Client: The target is a bacterial DUF2185 domain-containing protein: MEENKLIPFTDAPDTAVITCCHVTDDGAPVLYVSHDEDDGMWQFLCGGEHSEDEARIVSLRYIYELDHSVGLLKDMPCGSYAERESPAEEWIVNG

The starting nanobody, numbered sequentially, is: QVQLQESGGGLVQAGGSLRLSCAASGTISSSYLMGWYRQAPGKEREFVATIFSDIFTKYADSVKGRFTISRDNAKNTVYLQMNSLKPEDTAVYYCAVVEFGGEYFRRKPSYWGQGTQVTVSS

The two are predicted to dock like this:
């Protein structure tokens, strides 16, 4: 399979992904990643509690450039999610 | 309040193309997620494509590379260009405004069009 040379995901770099304002505005690390079953959207969240008005849409490239470690999750299937306690810890994938 | 009206459906042979339009009556912010969904007879409505701010898009795997969603905010209109159509694409296609729900940001389609029929014959 040919990889996209800009990011390791098979999705295009300008693909819409969901994050939270804590990641975009407050410098919070990405601690929760999901690959959602209903529409295949990826989410990259701070891992805390959210209200719906805290959702933000960015490009997949933006998230990858913010935190290359999310690339380790590129093969995570729809319906699964991953968590970690800090950027220094390994991802734990749950399905 | 937003009302959505789809158009551009019809009968087409496999391999053909159609362009669907979704015109809004009312104000739609460019910050909304807009999407296309489809429902084949006897099946549940399924996701096809979504667009945010006329730039960022996401497609269902089954249509990736064949369908293109686009948005013209000046005309309050979202489009779905459907190329290389297959009989499996036969469905009623619905345009939707999509909101976020809950703390896990579930995609909640909140306003729906009436739908436009697409029939792809072999």
């Amino acid at each position: 399979m040919e990889e996209n040379k800009l990011i390791p995901f098979t999705d295009a770099p300008d693909t819409a992904v969901i994050t939270c304002c804590h990641v975009t505005d407050d410098g919070a690390p990405v601690l929760y990643v999901s690959h959602d079953e209903d529409d295949g959207m990826w989410q990259f969240l701070c891992g805390g509690e959210h209200s719906e008005d805290e959702a933000r849409i960015v490009s997949l490239r933006y998230i990858y450039e913010l935190d290359h470690s999310v690339g380790l999750l590129k093969d995570m299937p729809c319906g699964s999610y991953a968590e970690r306690e800090s950027p220094a810890e390994e991802w734990i994938v749950n399905g | 309040q937003v009302q959505l009206q789809e158009s551009g459906g019809g009968l087409v042979q496999a391999g053909g193309s159609l362009r669907l339009s979704c015109a809004a009556s009312g104000t739609i912010s460019s910050s909304y997620l807009m999407g296309w969904y489809r429902q084949a007879p006897g099946k549940e409505r399924e996701f096809v494509a979504t667009i945010f701010s006329d730039i960022f898009t996401k497609y269902a795997d089954s249509v990736k590379g064949r369908f293109t969603i686009s948005r013209d905010n000046a005309k309050n209109t979202v489009y779905l260009q459907m190329n290389s159509l297959k009989p499996e694409d036969t469905a009623v296609y619905y345009c939707a405004v999509v909101e976020f729900g809950g703390e896990y940001f579930r995609r909640k389609p909140s306003y729906w069009g009436q739908g436009t029929q697409v029939t792809v014959s072999s």

Consultant: All structures and outcomes here are model predictions, untested by experiment.

Client: What does L33W+F52Y do? Both original residues, in the binder's CDR1 and CDR2, rest against target I57.

Consultant: The mutant scores far below the starting design, with no reliable pose. Extra bulk may crowd I57, but the two substitutions cannot be judged separately.

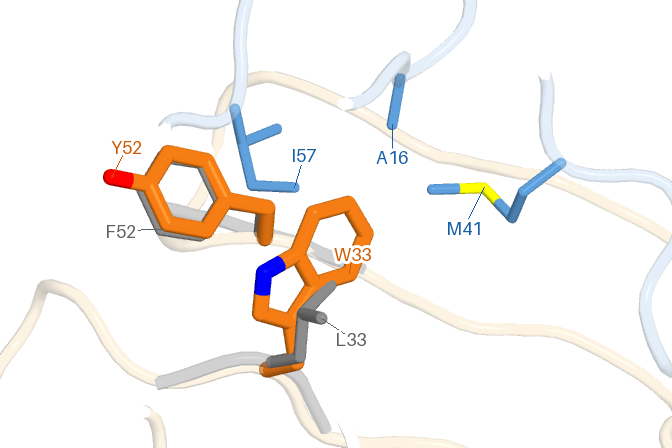
L33W+F52Y overlaid on the earlier pose near target A16, M41 and I57, with old side chains gray, new ones orange and target residues blue. Each close-up shows one of several predicted models, with close polar atoms joined by dashes; the text follows the consensus of the predictions, so the two can differ.

Client: And S30I? This CDR1 serine has no consistent contact with the target.

Consultant: It is predicted to bind far worse, and its placement becomes uncertain. The contacts don't explain why.

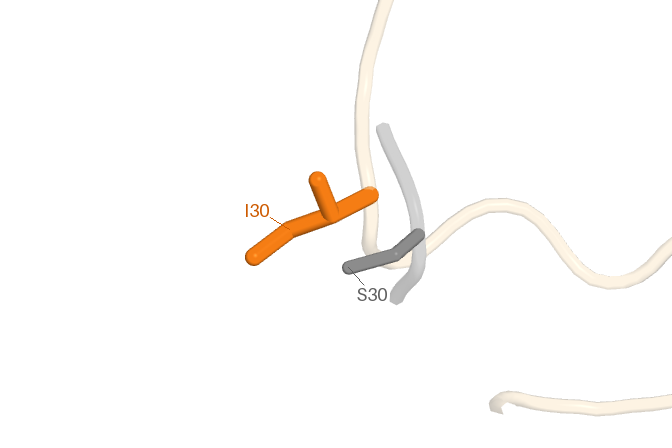
S30I overlaid on the earlier pose, with no target residue near enough to draw.

Client: F56 in CDR2 lies against target A16, I57, V58 and S59. What about F56Y?

Consultant: The predicted effect is strongly negative, leaving no dependable pose. The added hydroxyl may fit poorly on this largely nonpolar patch.

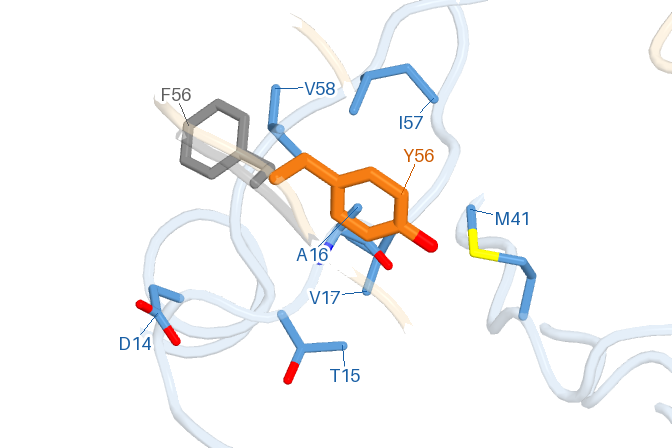
F56Y overlaid near target A16, I57 and V58.

Client: How does F52L+F56R fare, replacing both CDR2 rings that touch target I57?

Consultant: It ranks far lower, with no settled binding mode. Burying arginine's charge there could be costly, though the leucine may contribute too.

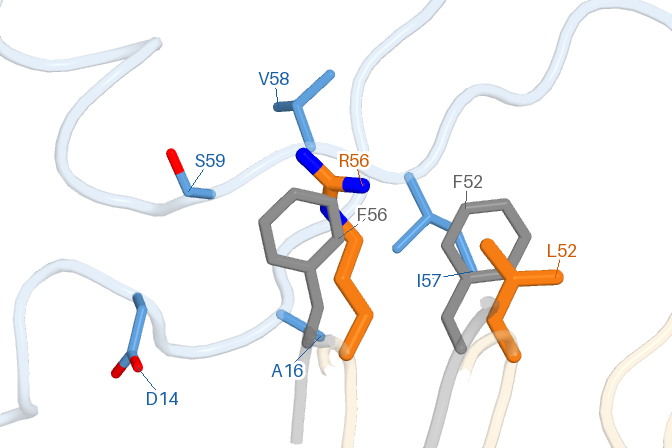
F52L+F56R near target A16, I57, V58 and S59.

Client: In CDR3, F100 contacts target I18, A55 and I57. What happens with F100D?

Consultant: It is predicted to impair binding severely, and no clear pose emerges. Aspartate would probably shed water without finding a partner among those nonpolar side chains.

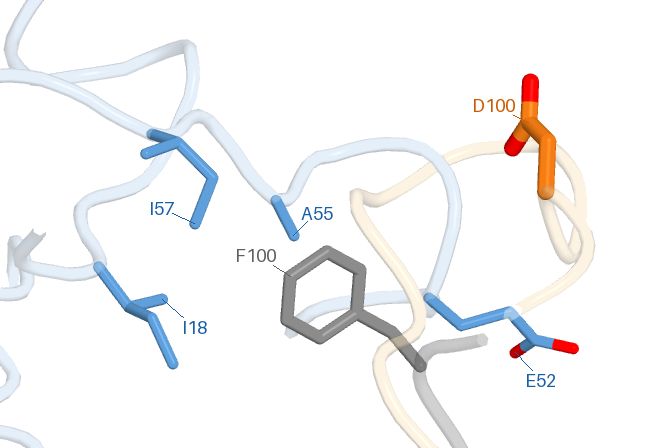
F100D overlaid near target I18, A55 and I57.

Client: What about E103L+F105E in CDR3? E103 touches target H50, hydrogen-bonds to it through the backbone, and sits near the like-charged E49. F105 nestles among target I18, C20, L45, H50, E52, E54 and A55.

Consultant: This mutant scores far below the running best, still the starting design, and cannot be placed reliably. A carboxylate in a greasy pocket edged with acids is a plausible cause, although it isn't isolated.

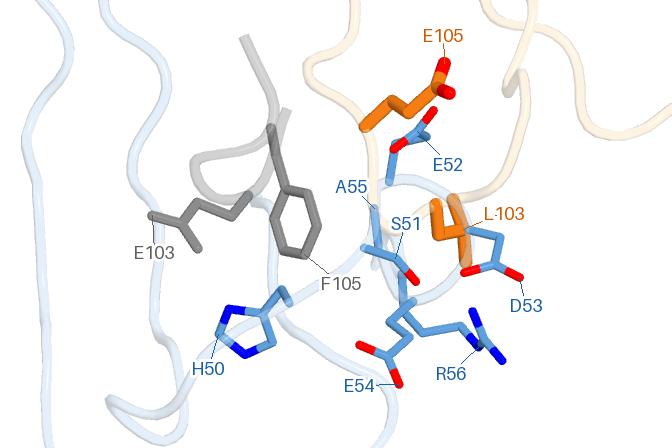
E103L+F105E overlaid near target H50, E52, E54 and A55.

Client: And T57F+F105I? Binder T57 in CDR2 makes a backbone-to-backbone hydrogen bond with target A16, while F105 occupies that pocket.

Consultant: The pair is predicted to bind much worse, with no trustworthy pose. Isoleucine may underfill the pocket, or the new ring may disturb the backbone pairing.

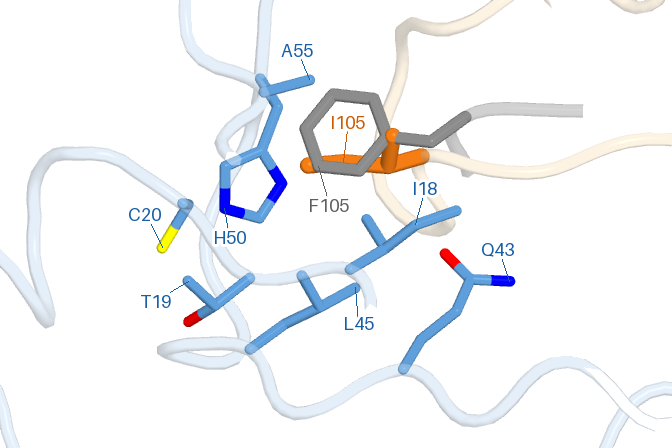
The F105I substitution near target I18, C20, L45 and H50.

Client: K58 in CDR2 forms a salt bridge with target D11, hydrogen-bonds to the G40 backbone and touches G40 and M41. What does K58Y do?

Consultant: It ranks about level with the running best and is not kept. Tyrosine retains the G40 and M41 interactions and adds target T15, perhaps offsetting the lost salt bridge. Binder R107 also loses contact with M41.

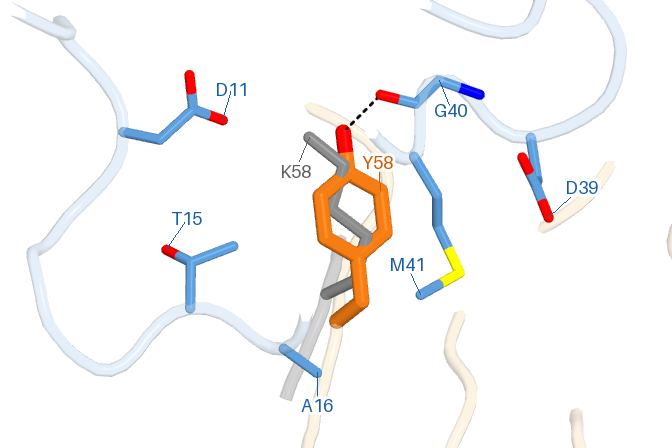
K58Y near target D11, T15, G40 and M41.

Client: How about F52I+T57V? The old residues touch target I57 and bond to the A16 backbone, respectively.

Consultant: The predicted effect is heavily negative, and the pose is unresolved. Valine could in principle keep a backbone bond, so the contacts offer no clear explanation.

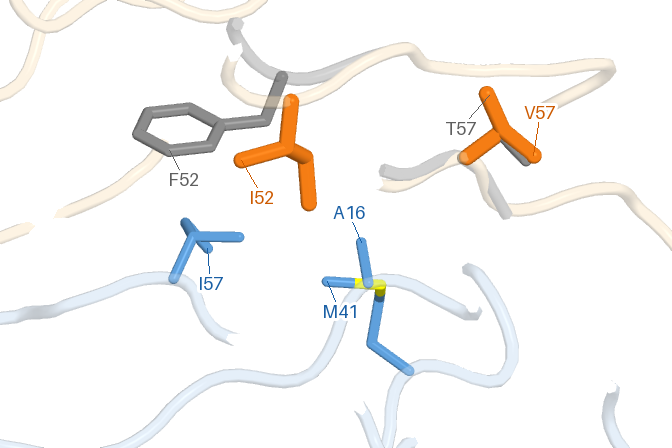
F52I+T57V overlaid near target A16, M41 and I57.

Client: And F52Y+F56W, changing the two rings on the patch around target I57?

Consultant: It scores far below the running best, without a credible pose. Both side chains grow, which may overcrowd the patch.

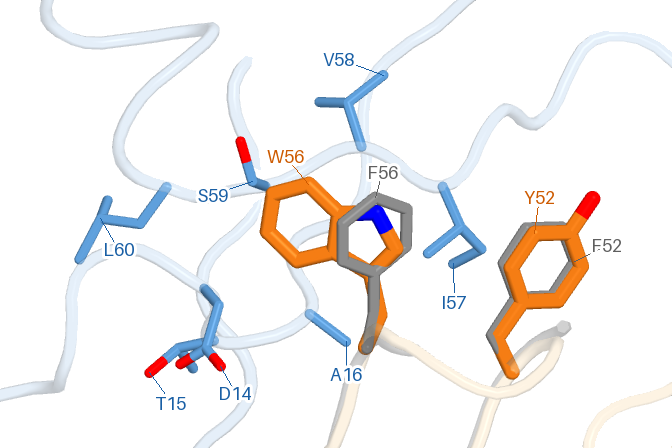
F52Y+F56W overlaid near target A16, I57, V58 and S59.

Client: What does K58H do to the lysine that engages target D11, G40 and M41?

Consultant: It is predicted to improve binding and becomes the running best. Histidine stays against G40 and M41 and hydrogen-bonds to the target's D39 backbone. A compact polar ring seems to suit this loop, and as with tyrosine, the salt bridge appears dispensable.

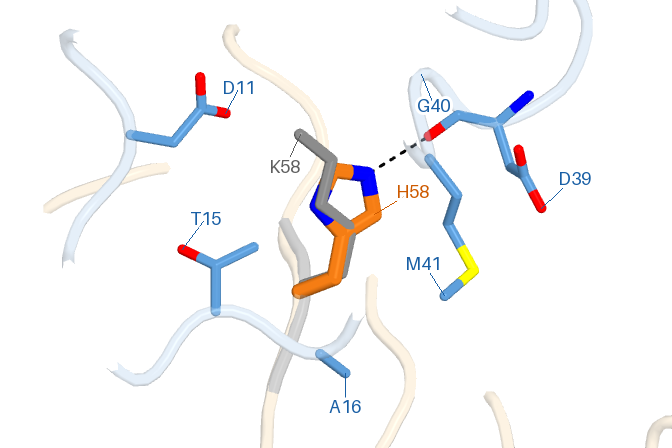
K58H near target D11, D39, G40 and M41.

Client: R107 in CDR3 forms salt bridges with target D36 and D39 and leans on I18, D36 and M41. What about R107H?

Consultant: It ranks far lower. Histidine touches all four and hydrogen-bonds to D39, but both salt bridges vanish. Binder E103 also loses its packing against target H50, and F105 against E52. The acidic pair probably needs a full positive charge, which histidine rarely carries at neutral pH.

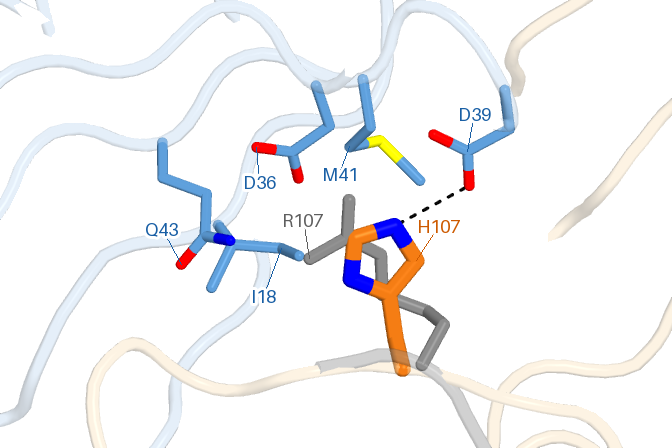
R107H near target I18, D36, D39 and M41.

Client: And F105R, replacing the ring in the pocket lined by target I18, C20 and L45?

Consultant: It is predicted to bind far worse, with no definite pose. Despite the acidic rim, the pocket seems to need a nonpolar ring, which fits the glutamate and isoleucine mutants too.

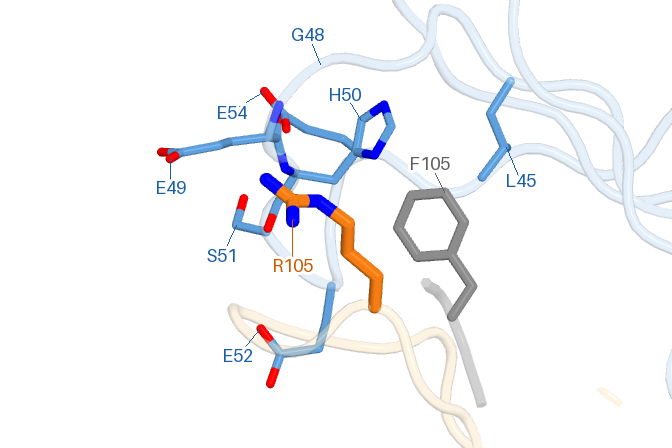
F105R overlaid near target L45, H50, E52 and E54.

Client: What about E103R+Y104Q? E103 contacts target H50 near E49, while its CDR3 neighbor Y104 touches target Y32 and makes a backbone hydrogen bond to Q43.

Consultant: The predicted effect is negative. Glutamine keeps both of Y104's interactions, but arginine only grazes H50 and loses the hydrogen bond. That loss, or the missing tyrosine ring, may outweigh any relief from repulsion by E49.

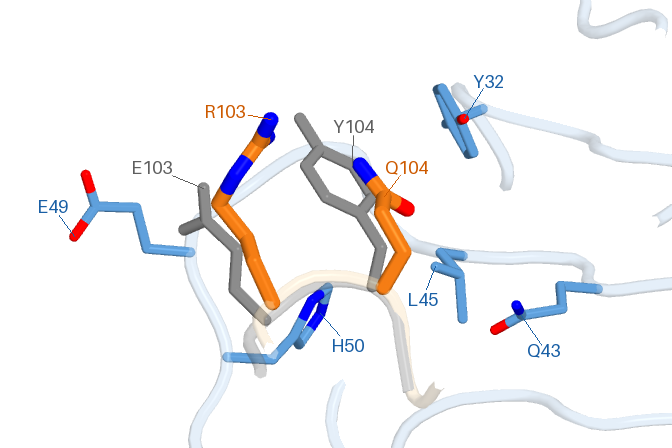
E103R+Y104Q near target Y32, Q43, E49 and H50.

Client: How does F52L fare alone, where the ring touches target I57?

Consultant: It scores below the running best. Leucine still reaches I57, so the contacts leave the drop unexplained.

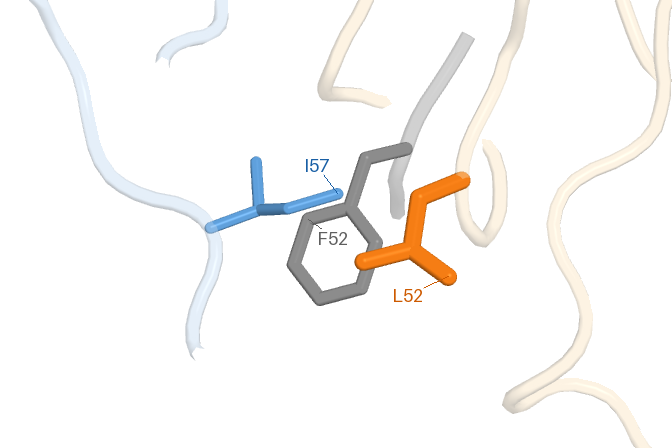
F52L beside target I57.

Client: And F52P+F100L? F52 touches target I57, and F100 touches I18, A55 and I57.

Consultant: This mutant is predicted to bind better, and both substitutions join K58H in the running best. Proline contacts target A16 as well as I57, while leucine only brushes I18, E52 and A55. Proline might stiffen CDR2 in a useful shape, but neither substitution can take the credit alone.

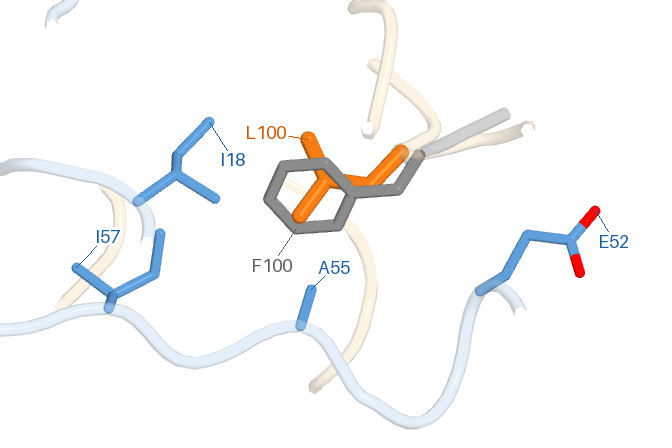
The F100L substitution near target I18, E52, A55 and I57.

Client: What does L100N do, given that light contact with target I18, E52 and A55?

Consultant: It ranks far lower, and the model cannot settle on a pose. Together with the aspartate result, this suggests the position needs a nonpolar side chain even when contact is slight.

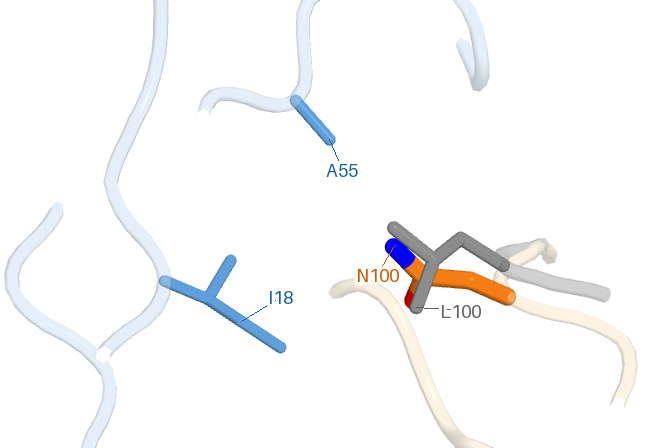
L100N near target I18 and A55.

Client: And F56L? In the running best, F56 rests on target A16, V58 and S59.

Consultant: It is predicted to improve binding and is kept. Leucine holds those contacts and adds target D14 and I57. Binder L33 regains I57, though H58 loses a hydrogen bond to the target's G40 backbone. A smaller nonpolar side chain probably seats more closely than a ring or arginine.

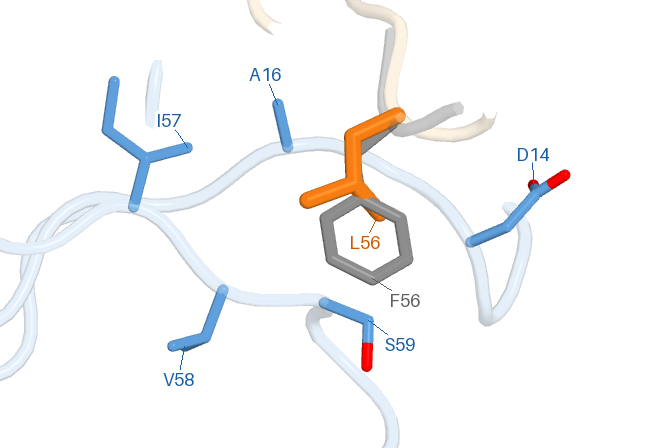
F56L near target D14, A16, I57, V58 and S59.

Client: Which design is best overall?

Consultant: The one carrying F52P+F56L+K58H+F100L, which ranks far higher than the start and has a confidently predicted interface: QVQLQESGGGLVQAGGSLRLSCAASGTISSSYLMGWYRQAPGKEREFVATIPSDILTHYADSVKGRFTISRDNAKNTVYLQMNSLKPEDTAVYYCAVVELGGEYFRRKPSYWGQGTQVTVSS

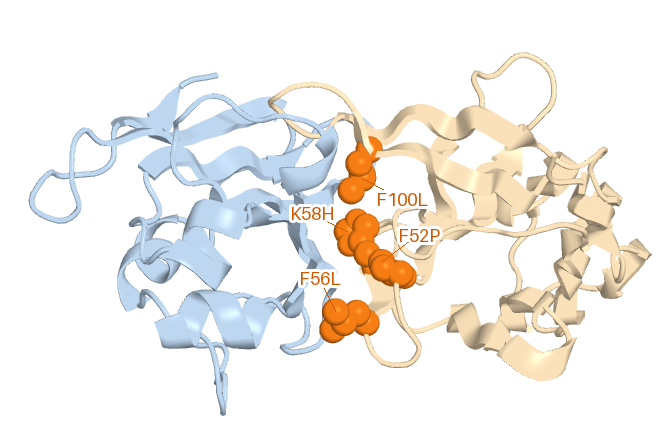
The final complex, with the target pale blue, the binder pale orange and the changed side chains as orange spheres.

Client: What does this target want from a binder?

Consultant: In CDR3, the predictions favor phenylalanine at 105 for the pocket around target I18, C20 and L45, and arginine at 107 for target D36 and D39. They favor keeping E103 and Y104, with their backbone bonds to target H50 and Q43, and a nonpolar residue at 100.

In CDR2, they favor compact nonpolar side chains on the target's A16 and I57 patch: leucine at 56, and proline at 52, seen only alongside leucine at 100. Binder T57 pairs with the A16 backbone, and histidine at 58 bonds to the backbone of target D39 and M41. Binder L33, F47 and K64 add contacts with target I57, D39 and D11, respectively.

The predictions argue against larger side chains around target I57, polar ones at binder position 100, charges at 56 or 105, and giving up the positive charge at 107. S30I warns that even a position with no steady contact can matter.